The target is the bacterial conjugal transfer protein TrbH.

Target sequence: MRQFALSALLVMALAGCASTAPYGNFATEPPAGLEERIATDTVKQLVTLYPPARTRFHLGQPTPDAYGSALVEALRAKGYALVEFKPGTAPQAGSPEAAAATAPGLNLHYLLDTAASPNLYRITVMVGQQSLSRAYLAQNDRVAPAGAWVRKE

Starting binder sequence: MREIVIDFGGGKYSILIDEDEPDLAFPYTPKSIALHILVAFGNKGFSSEDVKKFKRYLKKKLESQ

Modelled complex:
Amino acid sequence: MRQFALSALLVMALAGCASTAPYGNFATEPPAGLEERIATDTVKQLVTLYPPARTRFHLGQPTPDAYGSALVEALRAKGYALVEFKPGTAPQAGSPEAAAATAPGLNLHYLLDTAASPNLYRITVMVGQQSLSRAYLAQNDRVAPAGAWVRKE
Amino acid sequence: MREIVIDFGGGKYSILIDEDEPDLAFPYTPKSIALHILVAFGNKGFSSEDVKKFKRYLKKKLESQ
């Protein structure tokens, strides 16, 4: 009886997370420079997995936050083709924006949050159907990786 | 860069090892390899006891720095 209830709750939680996974920056008042350092580390890893000369990213969310802004800047500096998110109506037919929006590429989303410890920050990047994630430890005005990058298929 | 591929908690994960990186909180041993997945993706496929072990291990690691 208890195992069935626990299993049903776990399954519902997983299904709910998959259908309602929020993207964005949910780090509250992170140490200065944390988001830029994580964005730099993100792009360093993306370069090893997705060669810039052959990769276009379609951003699936606005990037007004410090992580998102740094991510976009670092992606462009590495030479990625990048289509930024534009809410509202589709671009005018025949425009450069319309051509870019329809070009082949990989959807890119991110989620920056705090993990089980208040000093432990986690970045998750969704690239197409894959997820890349890493945790970072913020201590004494320093930010360092806590574990390896992990890819989920 | 090296990869350790593992089936864990109903998912397939690749732990991406960069040997040029500084020391990480978790070594790459059979007993600790799952902690890399836990810290990266949370408690998917972990029991609450595994999460408690992770919190204790992380706290000990932080205190030794």

All structures and effects described here are computed, by comparing predicted interfaces, and none is measured.

The first candidate, E3L+V39L, presumably binds far less well than the starting design. In that design, E3 on the binder's first strand forms a salt bridge with target R151, and V39 on its first helix rests against target A135. The candidate cannot be placed reliably on the target. Leucine cannot pair with arginine and may crowd the valine's site, but either mutation could be responsible.

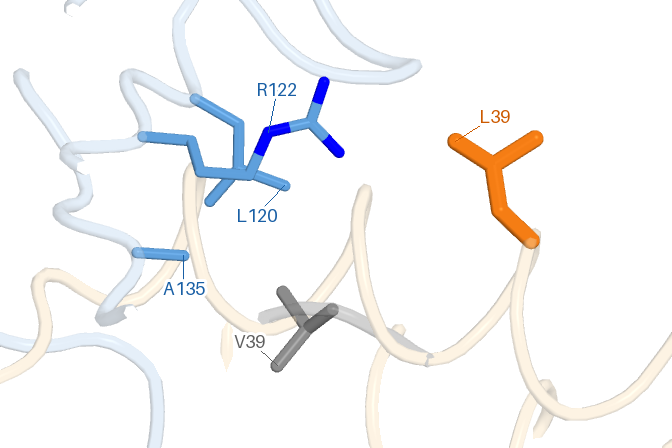
V39L superimposed on the starting pose near target L120, R122 and A135, with the old side chain gray, the new one orange and target residues blue. Throughout, dashed lines are the polar contacts of just the one model drawn; the text counts only contacts that most of the models share.

A25V leaves predicted affinity essentially unaltered. The larger side chain, in a binder loop, keeps its contact with target A146 and reaches L137, while the loop gains backbone hydrogen bonds to target P145 and A146. These additions bring no clear benefit, and the starting design remains the current lead.

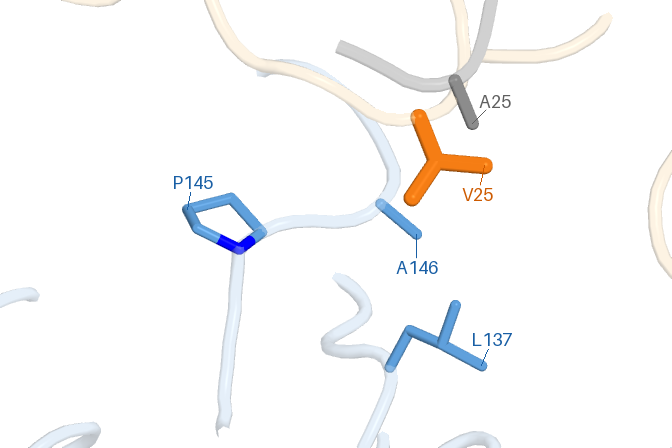
A25V beside target L137, P145 and A146.

Judged against the current lead, L16F+A40I has a firmer predicted hold. Position 16 lies on the binder's second strand, whose backbone pairs with target W149. Leucine packs against W149, whereas phenylalanine also reaches target L49 and R151. In the first helix, I40 retains alanine's packing against target S133 and V150, and its backbone hydrogen bond moves from S133 to R122. Both larger side chains plausibly bury more nonpolar surface, though their shares cannot be separated. Both are carried forward.

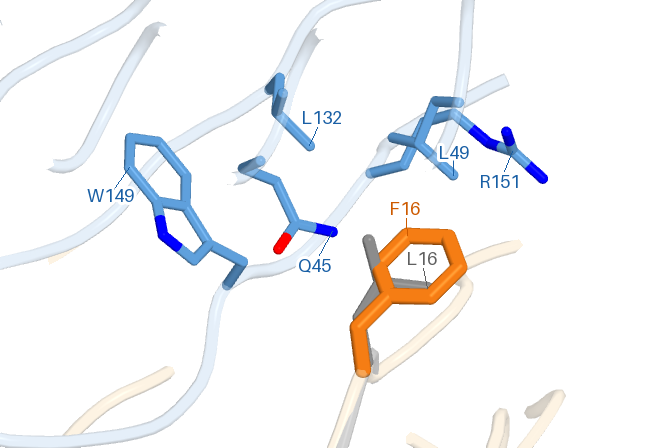
L16F among target Q45, L49, L132, W149 and R151.

E3Y+E21Q appears to compromise modelled binding severely, leaving no dependable pose. It removes the charges behind the salt bridges from binder E3 to target R151 and from binder loop residue E21 to target R134. Glutamine would ease the repulsion between E21 and nearby target D41, but the lost attraction probably matters more. The blame cannot be divided between the mutations.

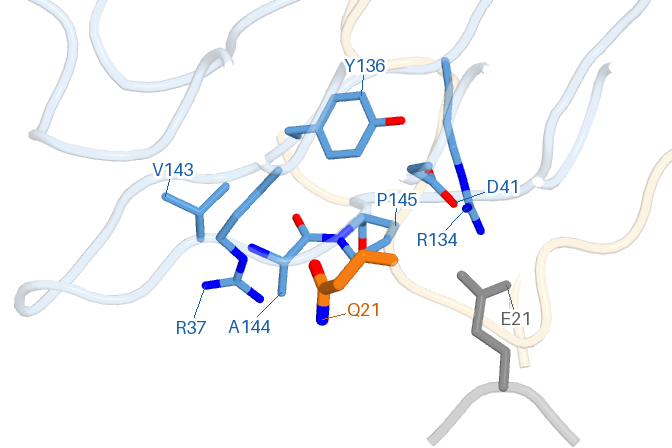
E21Q superimposed on the lead's pose, near target R37, D41 and R134.

L24E+K44M brings a steep decline in predicted affinity, again without a trustworthy complex. In the current lead, binder L24 only grazes target R134, A144 and P145, and binder K44 has no lasting partner. Both loop mutations make the binder more negative, but such sparse contacts do not explain the result.

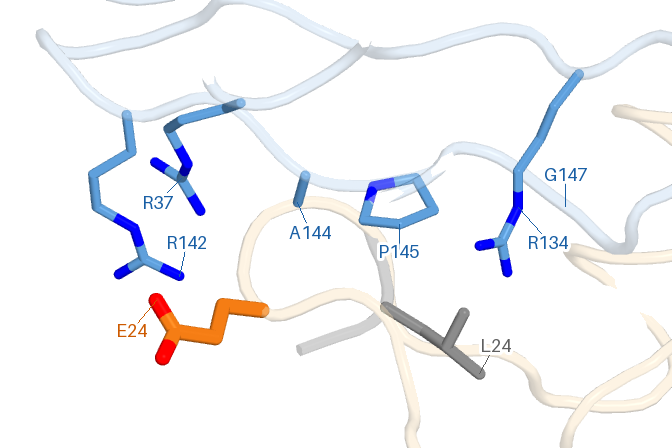
L24E superimposed on the lead's pose, near target R134, A144, P145 and G147.

Computed affinity following I15V turns out about the same. At this position on the binder's second strand, isoleucine and valine alike merely brush target A148, W149 and V150. Binder H36 loses a hydrogen bond to the backbone of target G147 at no evident cost. The current lead keeps I15.

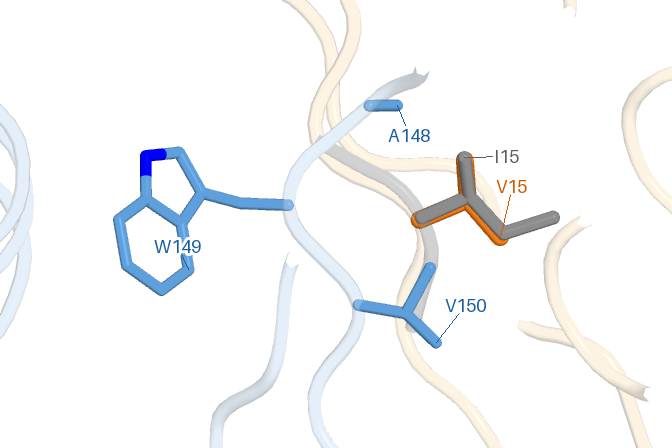
I15V alongside target A148, W149 and V150.

L24H presumably puts the binder on par with the current lead. Histidine skims target A144 and P145 much as leucine does, while binder H36 gives up contacts with target G147 and A148. The loop position seems peripheral enough here to accept a polar ring, and the mutation is not kept.

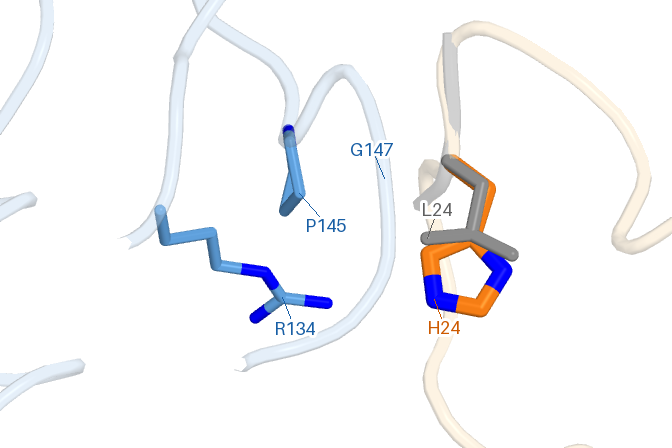
L24H near target R134, P145 and G147.

With I15V+L24N, predicted affinity is compromised. Binder V15 now packs against target V150, and N24 lies against target P145 and G147, hydrogen bonding to the latter's backbone. However, binder F26 leaves target L137, and binder H36 exchanges its bonds to the backbones of target A135 and G147 for one to A146. Since I15V alone is neutral on this lead, the cost probably comes from L24N or the combination.

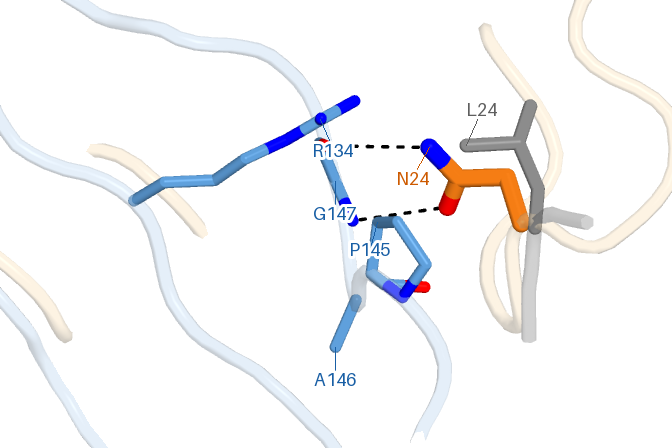
L24N beside target R134, P145, A146 and G147.

G11S gives a firmer modelled hold than the current lead. Glycine, on the binder's second strand, has no persistent target contact, whereas serine packs against target K152. Serine also restricts the backbone more, which may steady the strand where it pairs with the target. Binder Y13 and H36 shed some contacts, evidently an affordable loss, and G11S joins the lead.

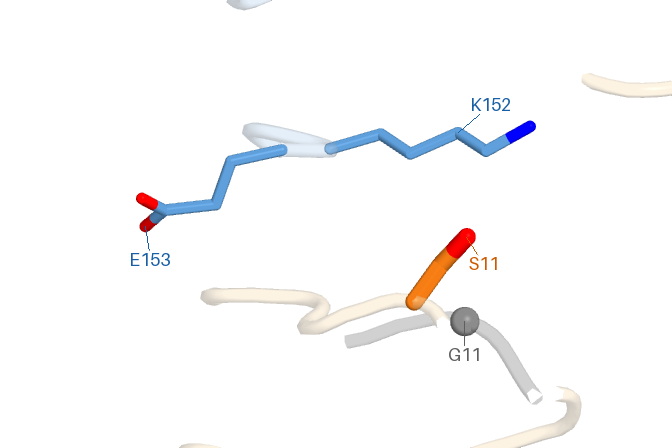
G11S next to target K152 and E153.

In the predictions, A25V+F41Y appears to boost binding. Binder A25 touches target L137 and bonds to the backbone of P145. Valine keeps the L137 contact, adds packing on A146 and shifts the backbone bond there, and binder F26 bonds to A146 too. In the first helix, Y41 covers target V150 and K152 just as phenylalanine does. A closer loop fit is a plausible cause, but A25V is neutral in the starting design and neither mutation is isolated here. Both are carried forward.

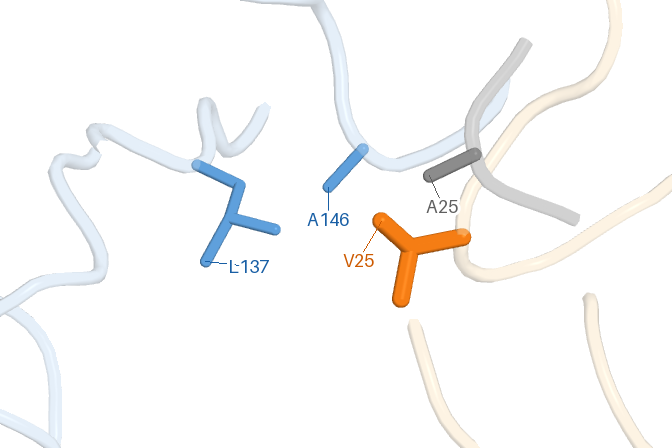
A25V by target L137 and A146, with the earlier binder superimposed on the new pose.

I15V, now made on this lead, produces a large decline in predicted affinity. Its own light contacts with target A148, W149 and V150 are unchanged. Binder S11 loses target K152 and binder N43 loses a hydrogen bond to target R122, although other contacts appear. The smaller side chain may alter packing within the binder, but the contacts do not settle this. A mutation that is neutral in one background can be costly in another.

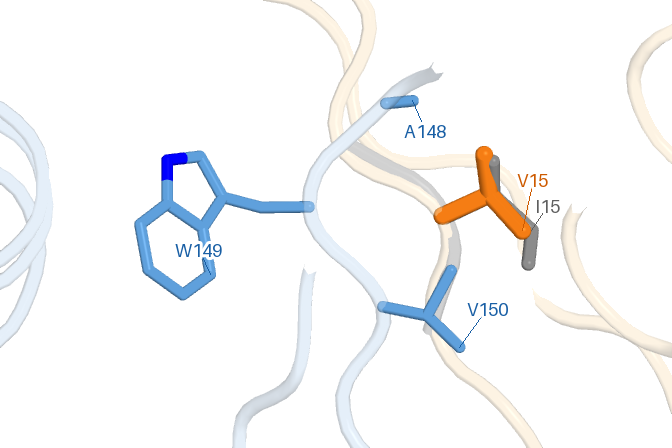
I15V beside target A148, W149 and V150.

Expected affinity after S14D+F46R is much lower. On the binder's second strand, D14 preserves serine's backbone bond with target R151 and adds a salt bridge to it, but also sits near the like charge of target E153. Binder loop position 46 has no regular target contact before or after, and binder V25 and F26 lose their backbone bonds to target A146. Charge repulsion, or loss of a phenylalanine that supports the fold, could outweigh the new bridge.

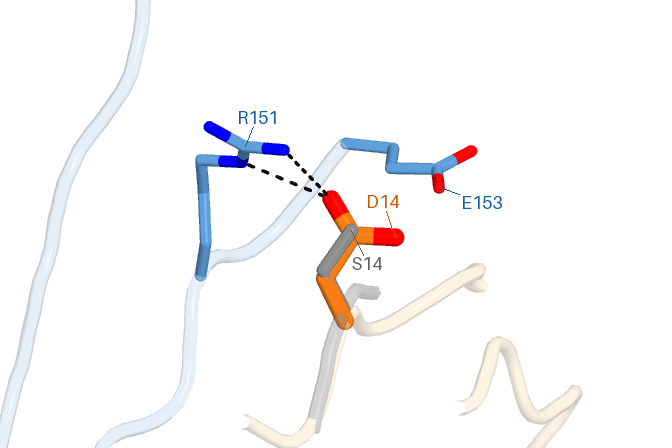
S14D with target R151 and E153.

L24N+L38Y presumably binds about as well as the current lead. Binder L24 by now packs along target P145, A146 and G147, and asparagine retains P145 and G147. Helix position 38 stays clear of the target with either side chain. The binder loop trades its backbone bonds to target A146 for one to P145, and binder D23 gains a salt bridge with target R37, which may compensate. Neither mutation is kept.

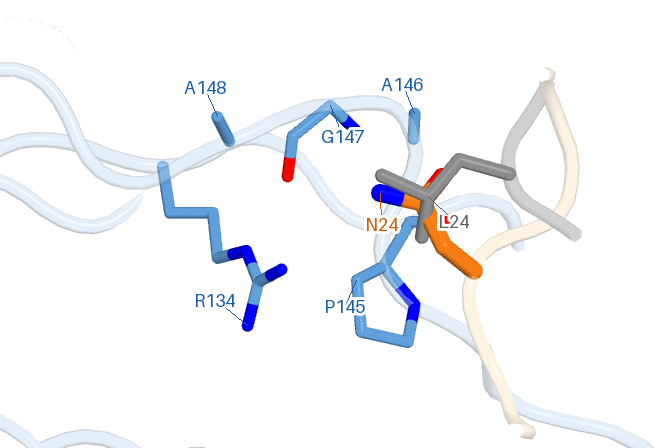
L24N near target R134 and the stretch from P145 to A148.

F16A sharply compromises predicted affinity. Alanine maintains the binder's backbone hydrogen bond with target W149 but gives up the ring's packing against target L49, W149 and R151. No other contact changes, so strand pairing alone seems insufficient, and this patch apparently needs a large nonpolar side chain to cover it.

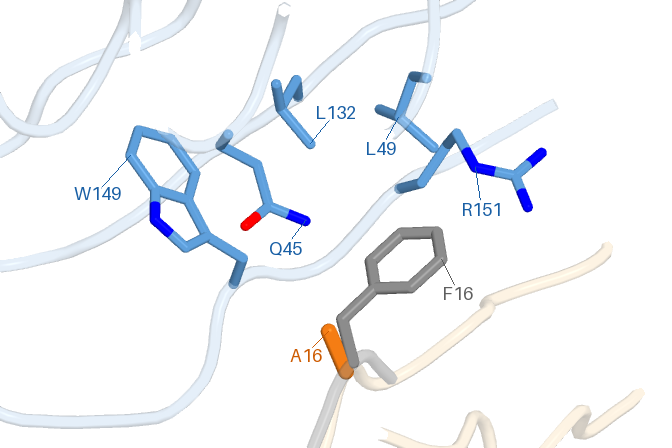
F16A among target Q45, L49, L132, W149 and R151.

Against the current lead, L24N+G42I has a far looser predicted hold. Binder N24 packs on target P145 and G147 and bonds to the G147 backbone, while binder V25 and F26 lose their bonds to target A146. Position 42, just past the binder's first helix, does not engage the target either way. Because L24N is tolerated alongside L38Y, suspicion falls on G42I, whose branched side chain may resist a turn that glycine makes easily.

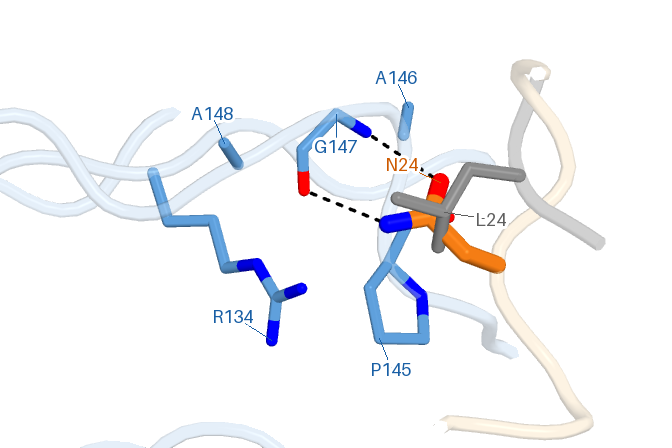
L24N with target R134, P145, A146, G147 and A148.

L24N+T29V appears to weaken modelled binding greatly. This time binder N24 has no sustained target contact, binder V25 loses its packing on target L137 and its bond to A146, and binder S11 leaves target K152. Loop position 29 stays off the target as threonine or valine. The threonine hydroxyl may help organize the binder loop ahead of the helix, though T29V is not tested alone.

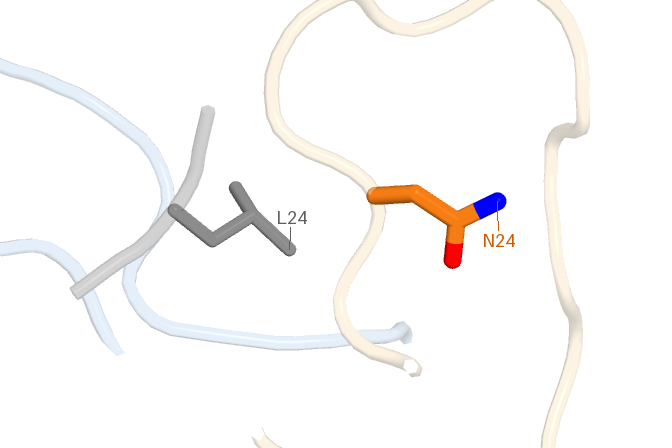
L24N with the earlier binder superimposed on the new pose, and no target residue near enough to draw.

V39A marks a large drop in computed affinity from the current lead. Valine, in the binder's first helix, packs against target L120, and its backbone accepts a hydrogen bond from target R122. Alanine makes only glancing contact with these residues and target A115, and binder S11 again loses target K152. The branched side chain probably helps seat the helix on the target's sheet.

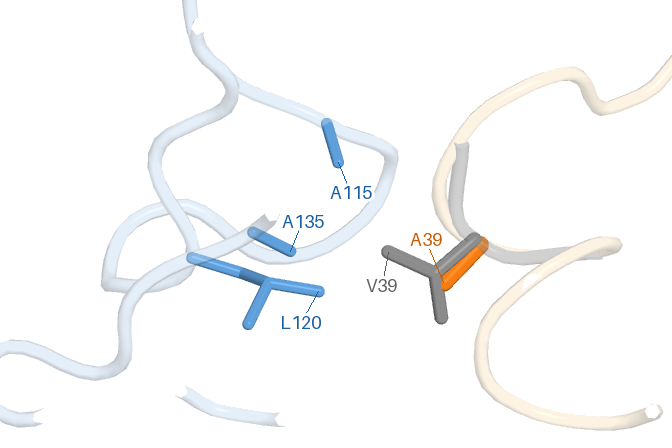
V39A near target A115, L120 and A135.

The best design overall carries G11S+L16F+A25V+A40I+F41Y. It is predicted to bind far better than the starting design, and its interface is modelled with confidence.

Final binder sequence: MREIVIDFGGSKYSIFIDEDEPDLVFPYTPKSIALHILVIYGNKGFSSEDVKKFKRYLKKKLESQ

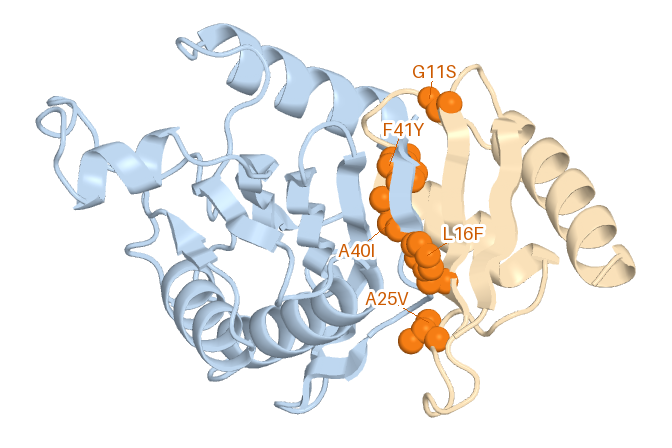
The final complex, with the target pale blue, the binder pale orange and the side chains that differ from the start as orange spheres.

Against TrbH, the predictions favor a binder strand whose residues 12, 14 and 16 pair backbone to backbone with target E153, R151 and W149. The clearest side-chain needs are a large hydrophobic group such as phenylalanine at binder position 16, covering target L49, W149 and R151, and valine rather than alanine at 39, against target L120. Serine is preferred to glycine at 11, beside target K152.

The favored helix also presents H36 to the backbones of target A135 and A148, and I40 and Y41 to target V150, while loop residues V25 and F26 bond to target A146. The support for V25, I40 and Y41 comes only from paired mutations, as does the case for keeping E3 and E21 acidic opposite target R151 and R134.

The predictions argue against shrinking binder residues 15, 16 or 39 in the final design. More tentatively, they discourage an acid at 14, near target E153, and changes to T29, G42, K44 or F46, which may matter without touching the target. Binder position 24 sometimes accepts a neutral polar side chain, but none tried improves on leucine.